The target, UPF0102 protein DCY07_01960 from Alphaproteobacteria: MSKQAPHRTTRQKRGLLSYRRGHIAEFQCRIALWLKGYRIIAARYKTHQGEIDLIATRGNTLAFIEVKARRDQLAAAEAVTEAQKARLARTGNLFLARQRGFSRFTIRFDCMIVLPWRWPIHIENAFSPPTI

The starting binder, a 118-residue nanobody: QVQLVESGGGLVQPGGSLRLSCAASGFILSLYDVNWYRQVPGQGLEWVTSIDPDGDTEYADSVKGRFTVSRDNPKSTVSLQMNSLKPEDTGVYYCMALNPDLDPFAHWGQGTQVTVSS

Modelled complex:
Amino acid sequence: MSKQAPHRTTRQKRGLLSYRRGHIAEFQCRIALWLKGYRIIAARYKTHQGEIDLIATRGNTLAFIEVKARRDQLAAAEAVTEAQKARLARTGNLFLARQRGFSRFTIRFDCMIVLPWRWPIHIENAFSPPTI
Amino acid sequence: QVQLVESGGGLVQPGGSLRLSCAASGFILSLYDVNWYRQVPGQGLEWVTSIDPDGDTEYADSVKGRFTVSRDNPKSTVSLQMNSLKPEDTGVYYCMALNPDLDPFAHWGQGTQVTVSS
Repeated sequence: MSKQAPHRTTRQKRGLLSYRRGHIAEFQCRIALWLKGYRIIAARYKTHQGEIDLIATRGNTLAFIEVKARRDQLAAAEAVTEAQKARLARTGNLFLARQRGFSRFTIRFDCMIVLPWRWPIHIENAFSPPTI
Repeated sequence: QVQLVESGGGLVQPGGSLRLSCAASGFILSLYDVNWYRQVPGQGLEWVTSIDPDGDTEYADSVKGRFTVSRDNPKSTVSLQMNSLKPEDTGVYYCMALNPDLDPFAHWGQGTQVTVSS
């Protein structure tokens, strides 16, 4: 006569929730982009120069996209530092060098803001790259 | 090291012409694919034209018939002849060079301002 369910630690549940939130924000952005007619070229594009959260195209536009999960829109806009912009630009340059077909696209650096209980906000041309 | 320098920008009246140049410092630009972009206030870096090492060219619809890109191999430069300029052509013009076999980076110049104003 034995009937016991296994227990999980609180630490494991907390880690899974944090991981799930990060994936939910990115997933919402991918859906929002798809509904706007974008094609996702890459997610979490990593190099030794840095990482780009999303790379997407629509028509002849190529967008390098930073995803921010924030409590409000102002905090998200203030979170992108000059160092982050430079790292994003260097990573985008490496992508262009390796993927010649995209050099003929219009290039944008966008931000997508994920707020509680709202659809993602897509800010096109959220910043210009620093001196290249 | 690799550097690109754009020149030839300036203020011009509508209908006028300008010739931009893109010159490499320390390397032979004719071995590279060269692209011109422009950044119009409030917009992204808009592709304008391309020329490959073999001399094949392509143009954005907005400039086709007005702009001509060319290569001067003896001088290791690429030029952009811009005719029949419109206020909509105002912006900072950048050249960008690619050769993935020689260089893992796309290399950009610092840009040159073109202003078309009446």

The site runs from a target helix bearing Asn93, Ala97 and Arg100, past Ser103 and Arg104, to a strand bearing Ile107. The binder's CDR3 lies against the helix, its framework gathers around Ile107, and its Asp33 and Glu58 form salt bridges with target Arg100 and Arg104, respectively.

All structures and binding effects here are computed predictions, and none is an experimental finding. Numbering is sequential along each chain, with no antibody scheme. Each candidate is made from, and compared with, the best design so far, called the parent.

## Candidate 1: position 104

Does Pro104→Trp give this binder better affinity for the target than the parent has?

Prediction: No, about equal affinity. This CDR3 proline only grazes target Leu94 and Ala97, and tryptophan does no more. Its large ring apparently finds no extra surface to bury, and the parent stays.

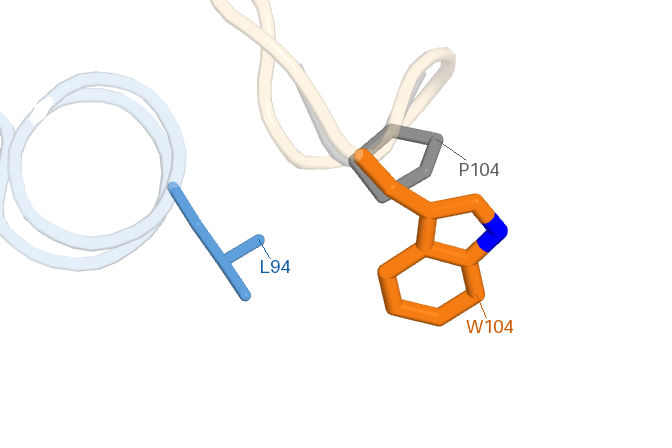
Pro104→Trp beside target Leu94, with the old side chain in gray, the new one in orange and the target in blue. Dashes in these pictures mark polar contacts in a single prediction; the description keeps to bonds found in a majority of the models.

## Candidate 2: position 50

Is there any binding benefit from Ser50→Gln?

Prediction: No benefit, no harm. The CDR2 serine brushes target Arg104, while the longer glutamine brushes Ser103 instead. One marginal contact replaces another, and serine stays.

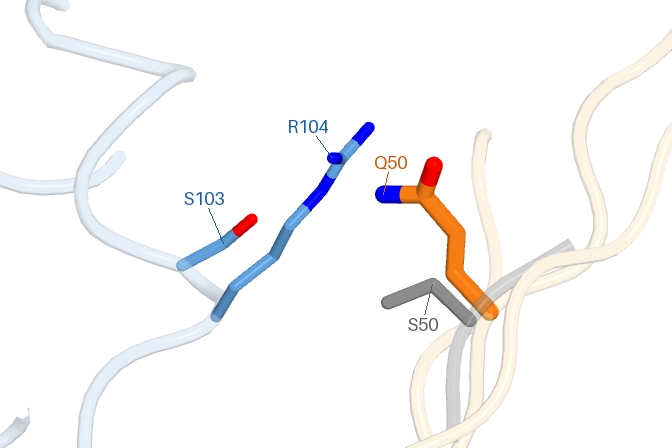
Ser50→Gln with target Ser103 and Arg104.

## Candidate 3: position 35

Is the Asn35→Asp variant a poorer binder than the parent?

Prediction: Yes, a far poorer binder. Asn35, in CDR1, lightly touches target Ser103, whereas the variant cannot be placed reliably on the target. So faint a contact does not explain the loss. Since the swap keeps the shape but adds a charge, that charge may be costly in a sheltered spot. Asparagine stays.

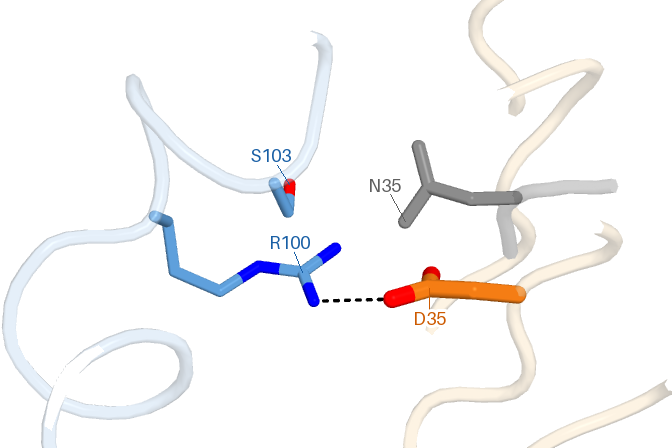
Asn35→Asp with target Arg100 and Ser103.

## Candidate 4: position 98

Does Leu98→Asn improve on the parent's affinity?

Prediction: No, affinity is about equal. The CDR3 leucine rests against target Ala97, while asparagine only skims Leu96, Ala97 and Arg100. Elsewhere, binder Pro100 gains contact with target Arg98 and binder Ala106 with target Ala97, but binder Phe105 leaves target Gln49. These shifts may cancel out, and the swap is not kept.

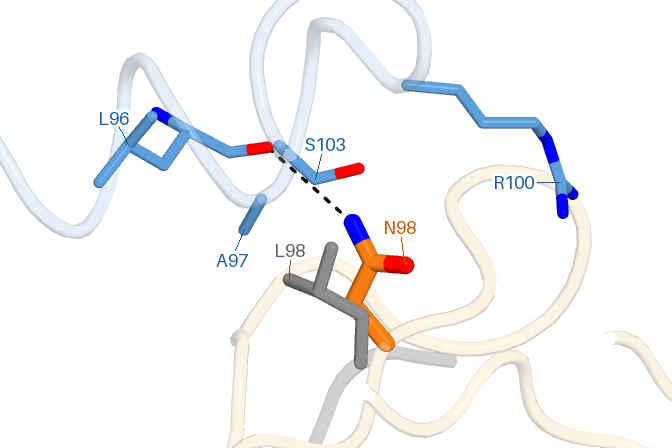
Leu98→Asn with target Leu96, Ala97, Arg100 and Ser103.

## Candidate 5: position 98

Does any binding benefit come from Leu98→Trp?

Prediction: None, it is a severe liability. Leucine fits against target Ala97, but with tryptophan no dependable binding arrangement emerges. The likely inference is that the space beside the helix cannot hold a rigid double ring. The parent stays.

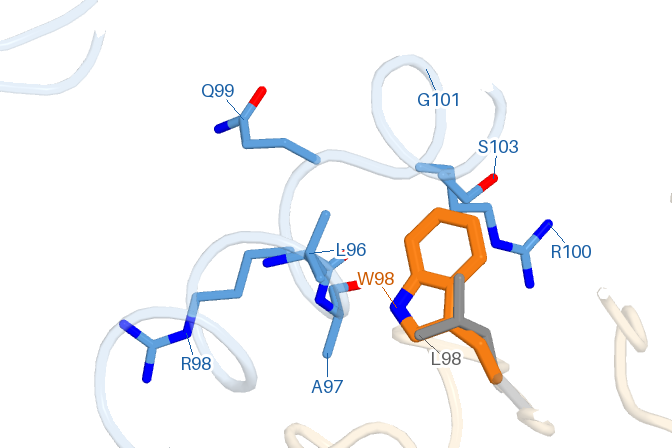
Leu98→Trp laid onto the parent's pose, with target Leu96 through Gly101 and Ser103.

## Candidate 6: position 98

Does the Leu98→Val variant bind more poorly than the parent?

Prediction: No, it is a better binder. Leucine's packing against target Ala97 gives way to light contact with Leu96, Ala97 and Ser103, which alone does not explain the gain. With asparagine neutral and tryptophan harmful, the position seems to suit a side chain that is both compact and nonpolar. This candidate becomes the parent.

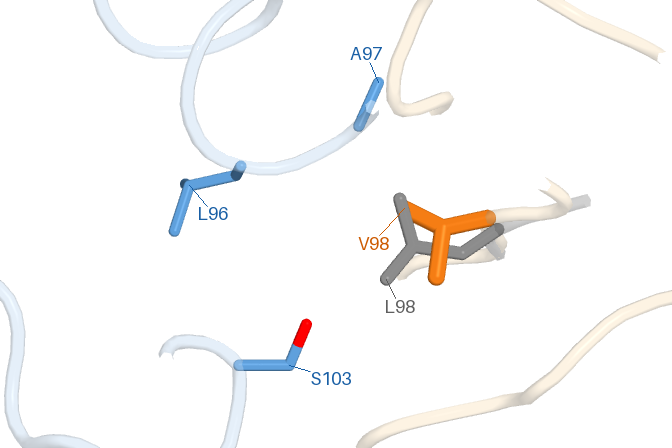
Leu98→Val with target Leu96, Ala97 and Ser103.

## Candidate 7: position 50

Does Ser50→Tyr give better affinity than the parent has?

Prediction: No, much poorer affinity. Serine makes slight contact with target Arg104, and the tyrosine variant has no trustworthy placement on the target. Because flexible glutamine is tolerated here, the trouble may be the stiff bulk of the ring. The swap is dropped.

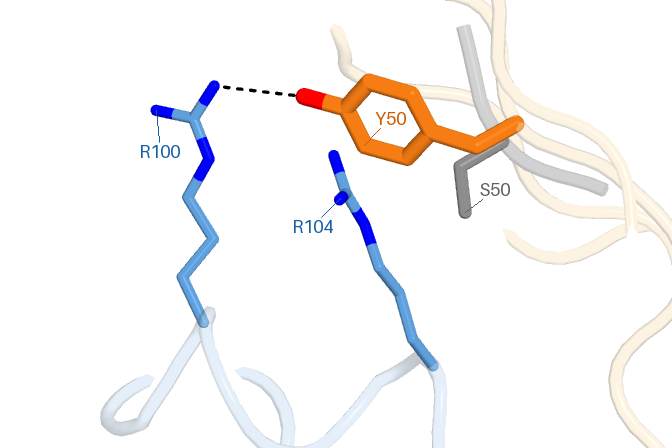
Ser50→Tyr with target Arg100 and Arg104.

## Candidate 8: position 33

Is there any benefit to binding from Asp33→Gln?

Prediction: None, it is a liability. In the parent, this CDR1 aspartate lies against target Arg100 and forms a salt bridge with it. Glutamine keeps the packing and makes a hydrogen bond, but it is neutral. Losing the charge pairing probably accounts for the decline, and aspartate stays.

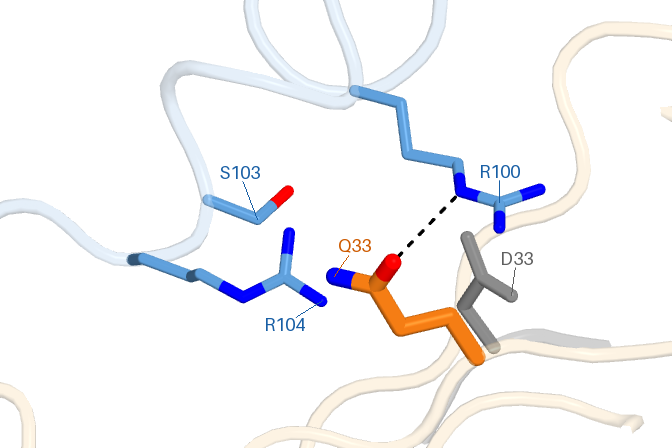
Asp33→Gln with target Arg100, Ser103 and Arg104.

## Candidate 9: position 100

Is the Pro100→Tyr variant a poorer binder than the parent?

Prediction: No, it binds better. The parent's CDR3 proline contacts target Arg100, whereas tyrosine spreads across Ala97, Gln99 and Arg100. That target arginine also changes partners, losing its packing and salt bridge with binder Asp33 and pairing with binder Asp101. Broader coverage of the helix by the flat ring plausibly helps. Tyr100 is carried forward.

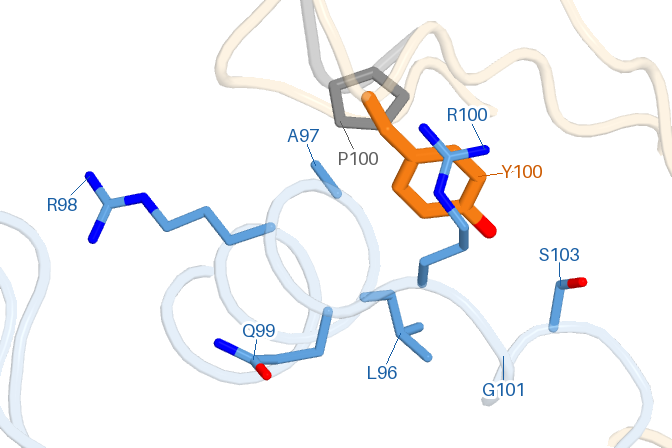
Pro100→Tyr with nearby target residues, including Ala97, Gln99 and Arg100.

## Candidate 10: positions 54 and 56

Does Asp54→Glu/Asp56→Asn raise affinity above the parent's?

Prediction: No, it stays about equal. Neither CDR2 position holds a lasting contact with the target, before or after, which may be why lengthening one acid and neutralizing the other matters little. Binder Trp108 loses contact with target Ile132 at no evident cost. Neither swap is kept.

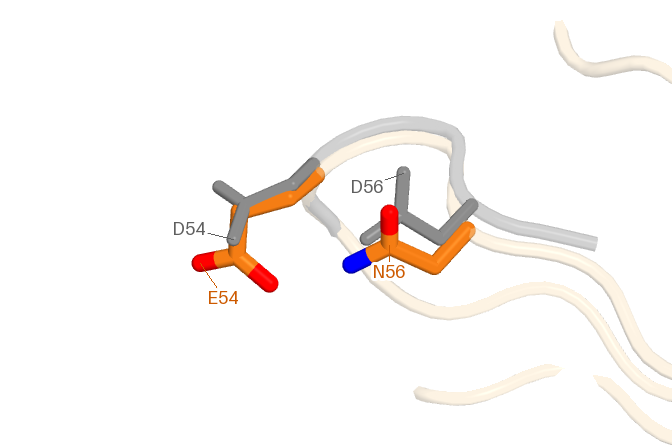
Asp54→Glu/Asp56→Asn, with no target residue near enough to draw.

## Candidate 11: position 100

Does binding gain anything from Tyr100→Arg?

Prediction: Nothing, the swap is a major liability. Tyrosine covers target Ala97, Gln99 and Arg100, but the binder's new arginine touches only the last of these. Less of the helix is covered and two positive charges are brought together, both probably unfavorable. Tyrosine stays.

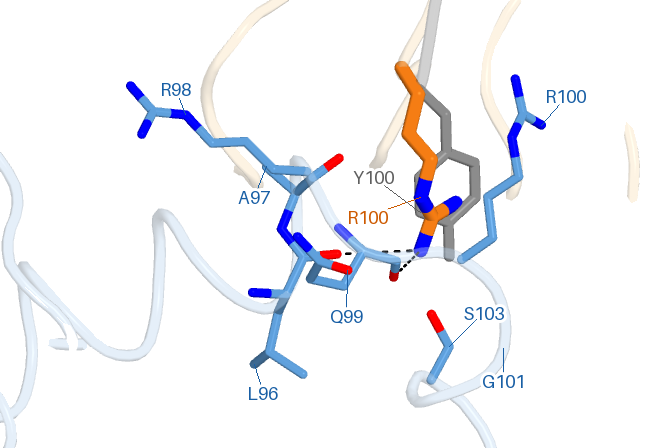
Binder Tyr100→Arg with target residues including Ala97, Gln99 and Arg100.

## Candidate 12: positions 104 and 105

Is the Pro104→Val/Phe105→Ser variant a weaker binder than the parent?

Prediction: No, it is a stronger one. In CDR3, valine keeps proline's glancing contacts with target Leu94 and Ala97, though not with Arg98. Where phenylalanine leans on target Leu94, the small, polar serine sits against Asn93.

Elsewhere, binder Asp103 gains a salt bridge to target Arg98, binder Asp33 takes back target Arg100 from binder Asp101, and framework Tyr94 meets target Pro129. Binder Tyr100 leaves target Gln99, and binder Ala106 loses a backbone hydrogen bond to target Asn93. The loop may be settling into better charge pairing, but neither swap can be credited alone. Both are carried forward.

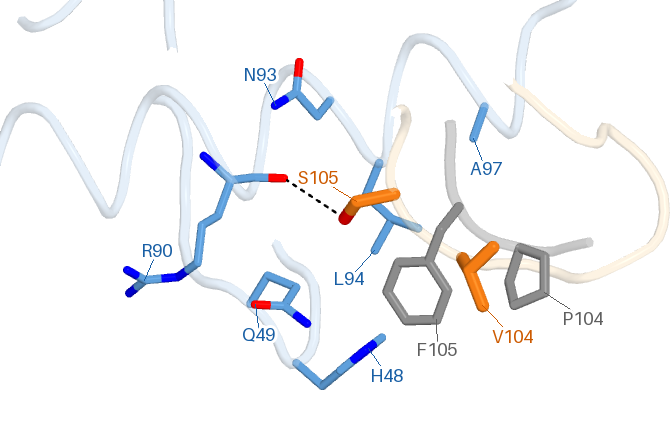
Pro104→Val/Phe105→Ser with target residues including Gln49, Asn93, Leu94 and Ala97.

## Candidate 13: position 58

Does Glu58→Asp give better affinity than the parent has?

Prediction: No, about the same affinity. Either acid at this CDR2 position lies against target Arg104 and forms a salt bridge with it, suggesting that the flexible arginine accommodates the shorter reach. Binder Tyr94 loses contact with target Pro129. Glutamate stays.

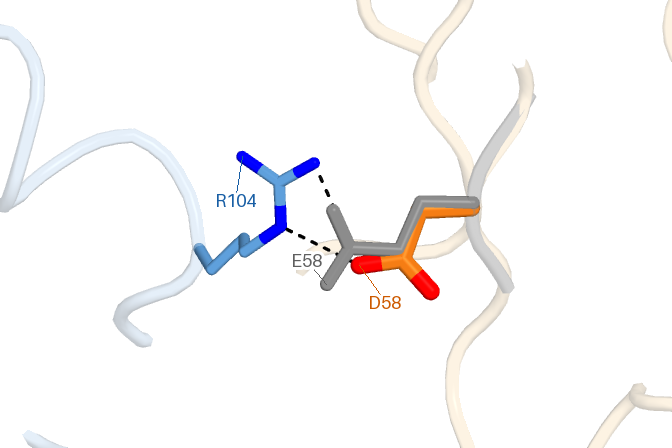
Glu58→Asp with target Arg104.

## Candidate 14: position 100

Is there any binding benefit from Tyr100→Trp?

Prediction: None, it does harm. Tryptophan keeps tyrosine's contacts with target Ala97 and Arg100 and adds Ser103. However, binder Ser105 leaves target Asn93, and binder Ala106 trades its backbone-to-backbone hydrogen bond with that residue for another hydrogen bond to it. In the framework, Tyr94 loses target Pro129 while Trp108 gains target Ile132. The larger ring may shift how CDR3 sits on the helix. Tyrosine stays.

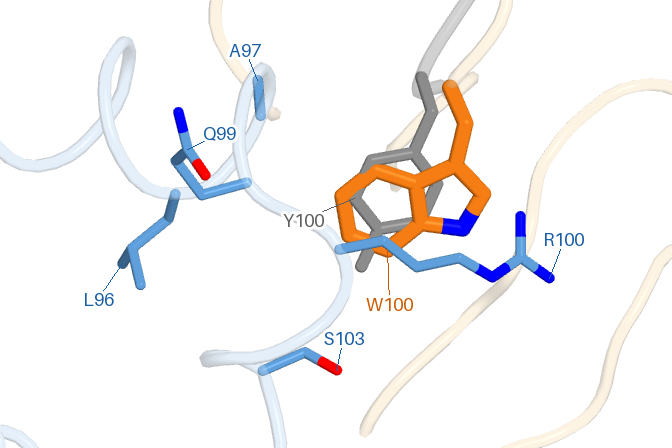
Tyr100→Trp with target Leu96, Ala97, Gln99, Arg100 and Ser103.

## Candidate 15: position 50

Is the Ser50→Ala variant a poorer binder than the parent?

Prediction: No, an equivalent binder. Serine's faint contact with target Arg104 disappears, as do the contacts of binder Tyr94 and Trp108 with target Pro129 and Pro130, respectively. The hydroxyl appears dispensable, but the parent stays.

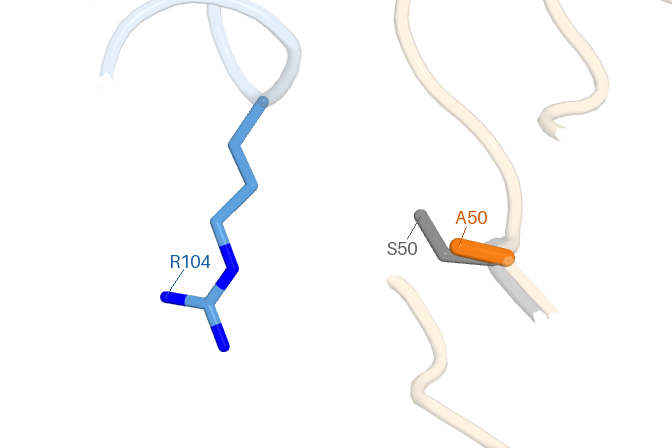
Ser50→Ala with target Arg104.

## The resulting design

The best design overall is candidate 12, which carries Leu98→Val/Pro100→Tyr/Pro104→Val/Phe105→Ser. It is predicted to bind far better than the starting nanobody, and its interface is modelled with confidence.

Its sequence: QVQLVESGGGLVQPGGSLRLSCAASGFILSLYDVNWYRQVPGQGLEWVTSIDPDGDTEYADSVKGRFTVSRDNPKSTVSLQMNSLKPEDTGVYYCMAVNYDLDVSAHWGQGTQVTVSS

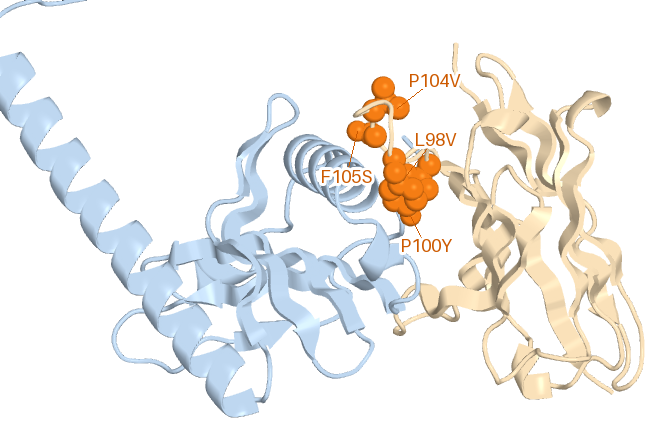
The whole final complex, with the target in pale blue, the binder in pale orange and the side chains that differ from the start as orange spheres.

## What does this target want from a binder?

The predictions favor acids facing the target's arginines: binder Asp33 at Arg100, binder Asp103 at Arg98, and either glutamate or aspartate at binder position 58 for Arg104. Along the helix, they favor a compact, nonpolar Val98 against target Ala97, and Tyr100 across target Ala97 and Arg100. Binder Val104 and Ser105 are favored as a pair, with the serine and the Ala106 backbone meeting target Asn93.

The framework carries the rest of the modelled interface. Its Tyr37, Leu45 and Trp108 offer aromatic and nonpolar surfaces to target Ile107, Leu45 adds a backbone hydrogen bond there, and Trp47 lies against target Arg104. No candidate tests these positions.

On the binder, the predictions argue against aspartate at 35, a neutral glutamine at 33, large rings at 50 or 98, and arginine or tryptophan at 100. They favor fitting each side chain to the room available and keeping negative charge where a target arginine can pair with it.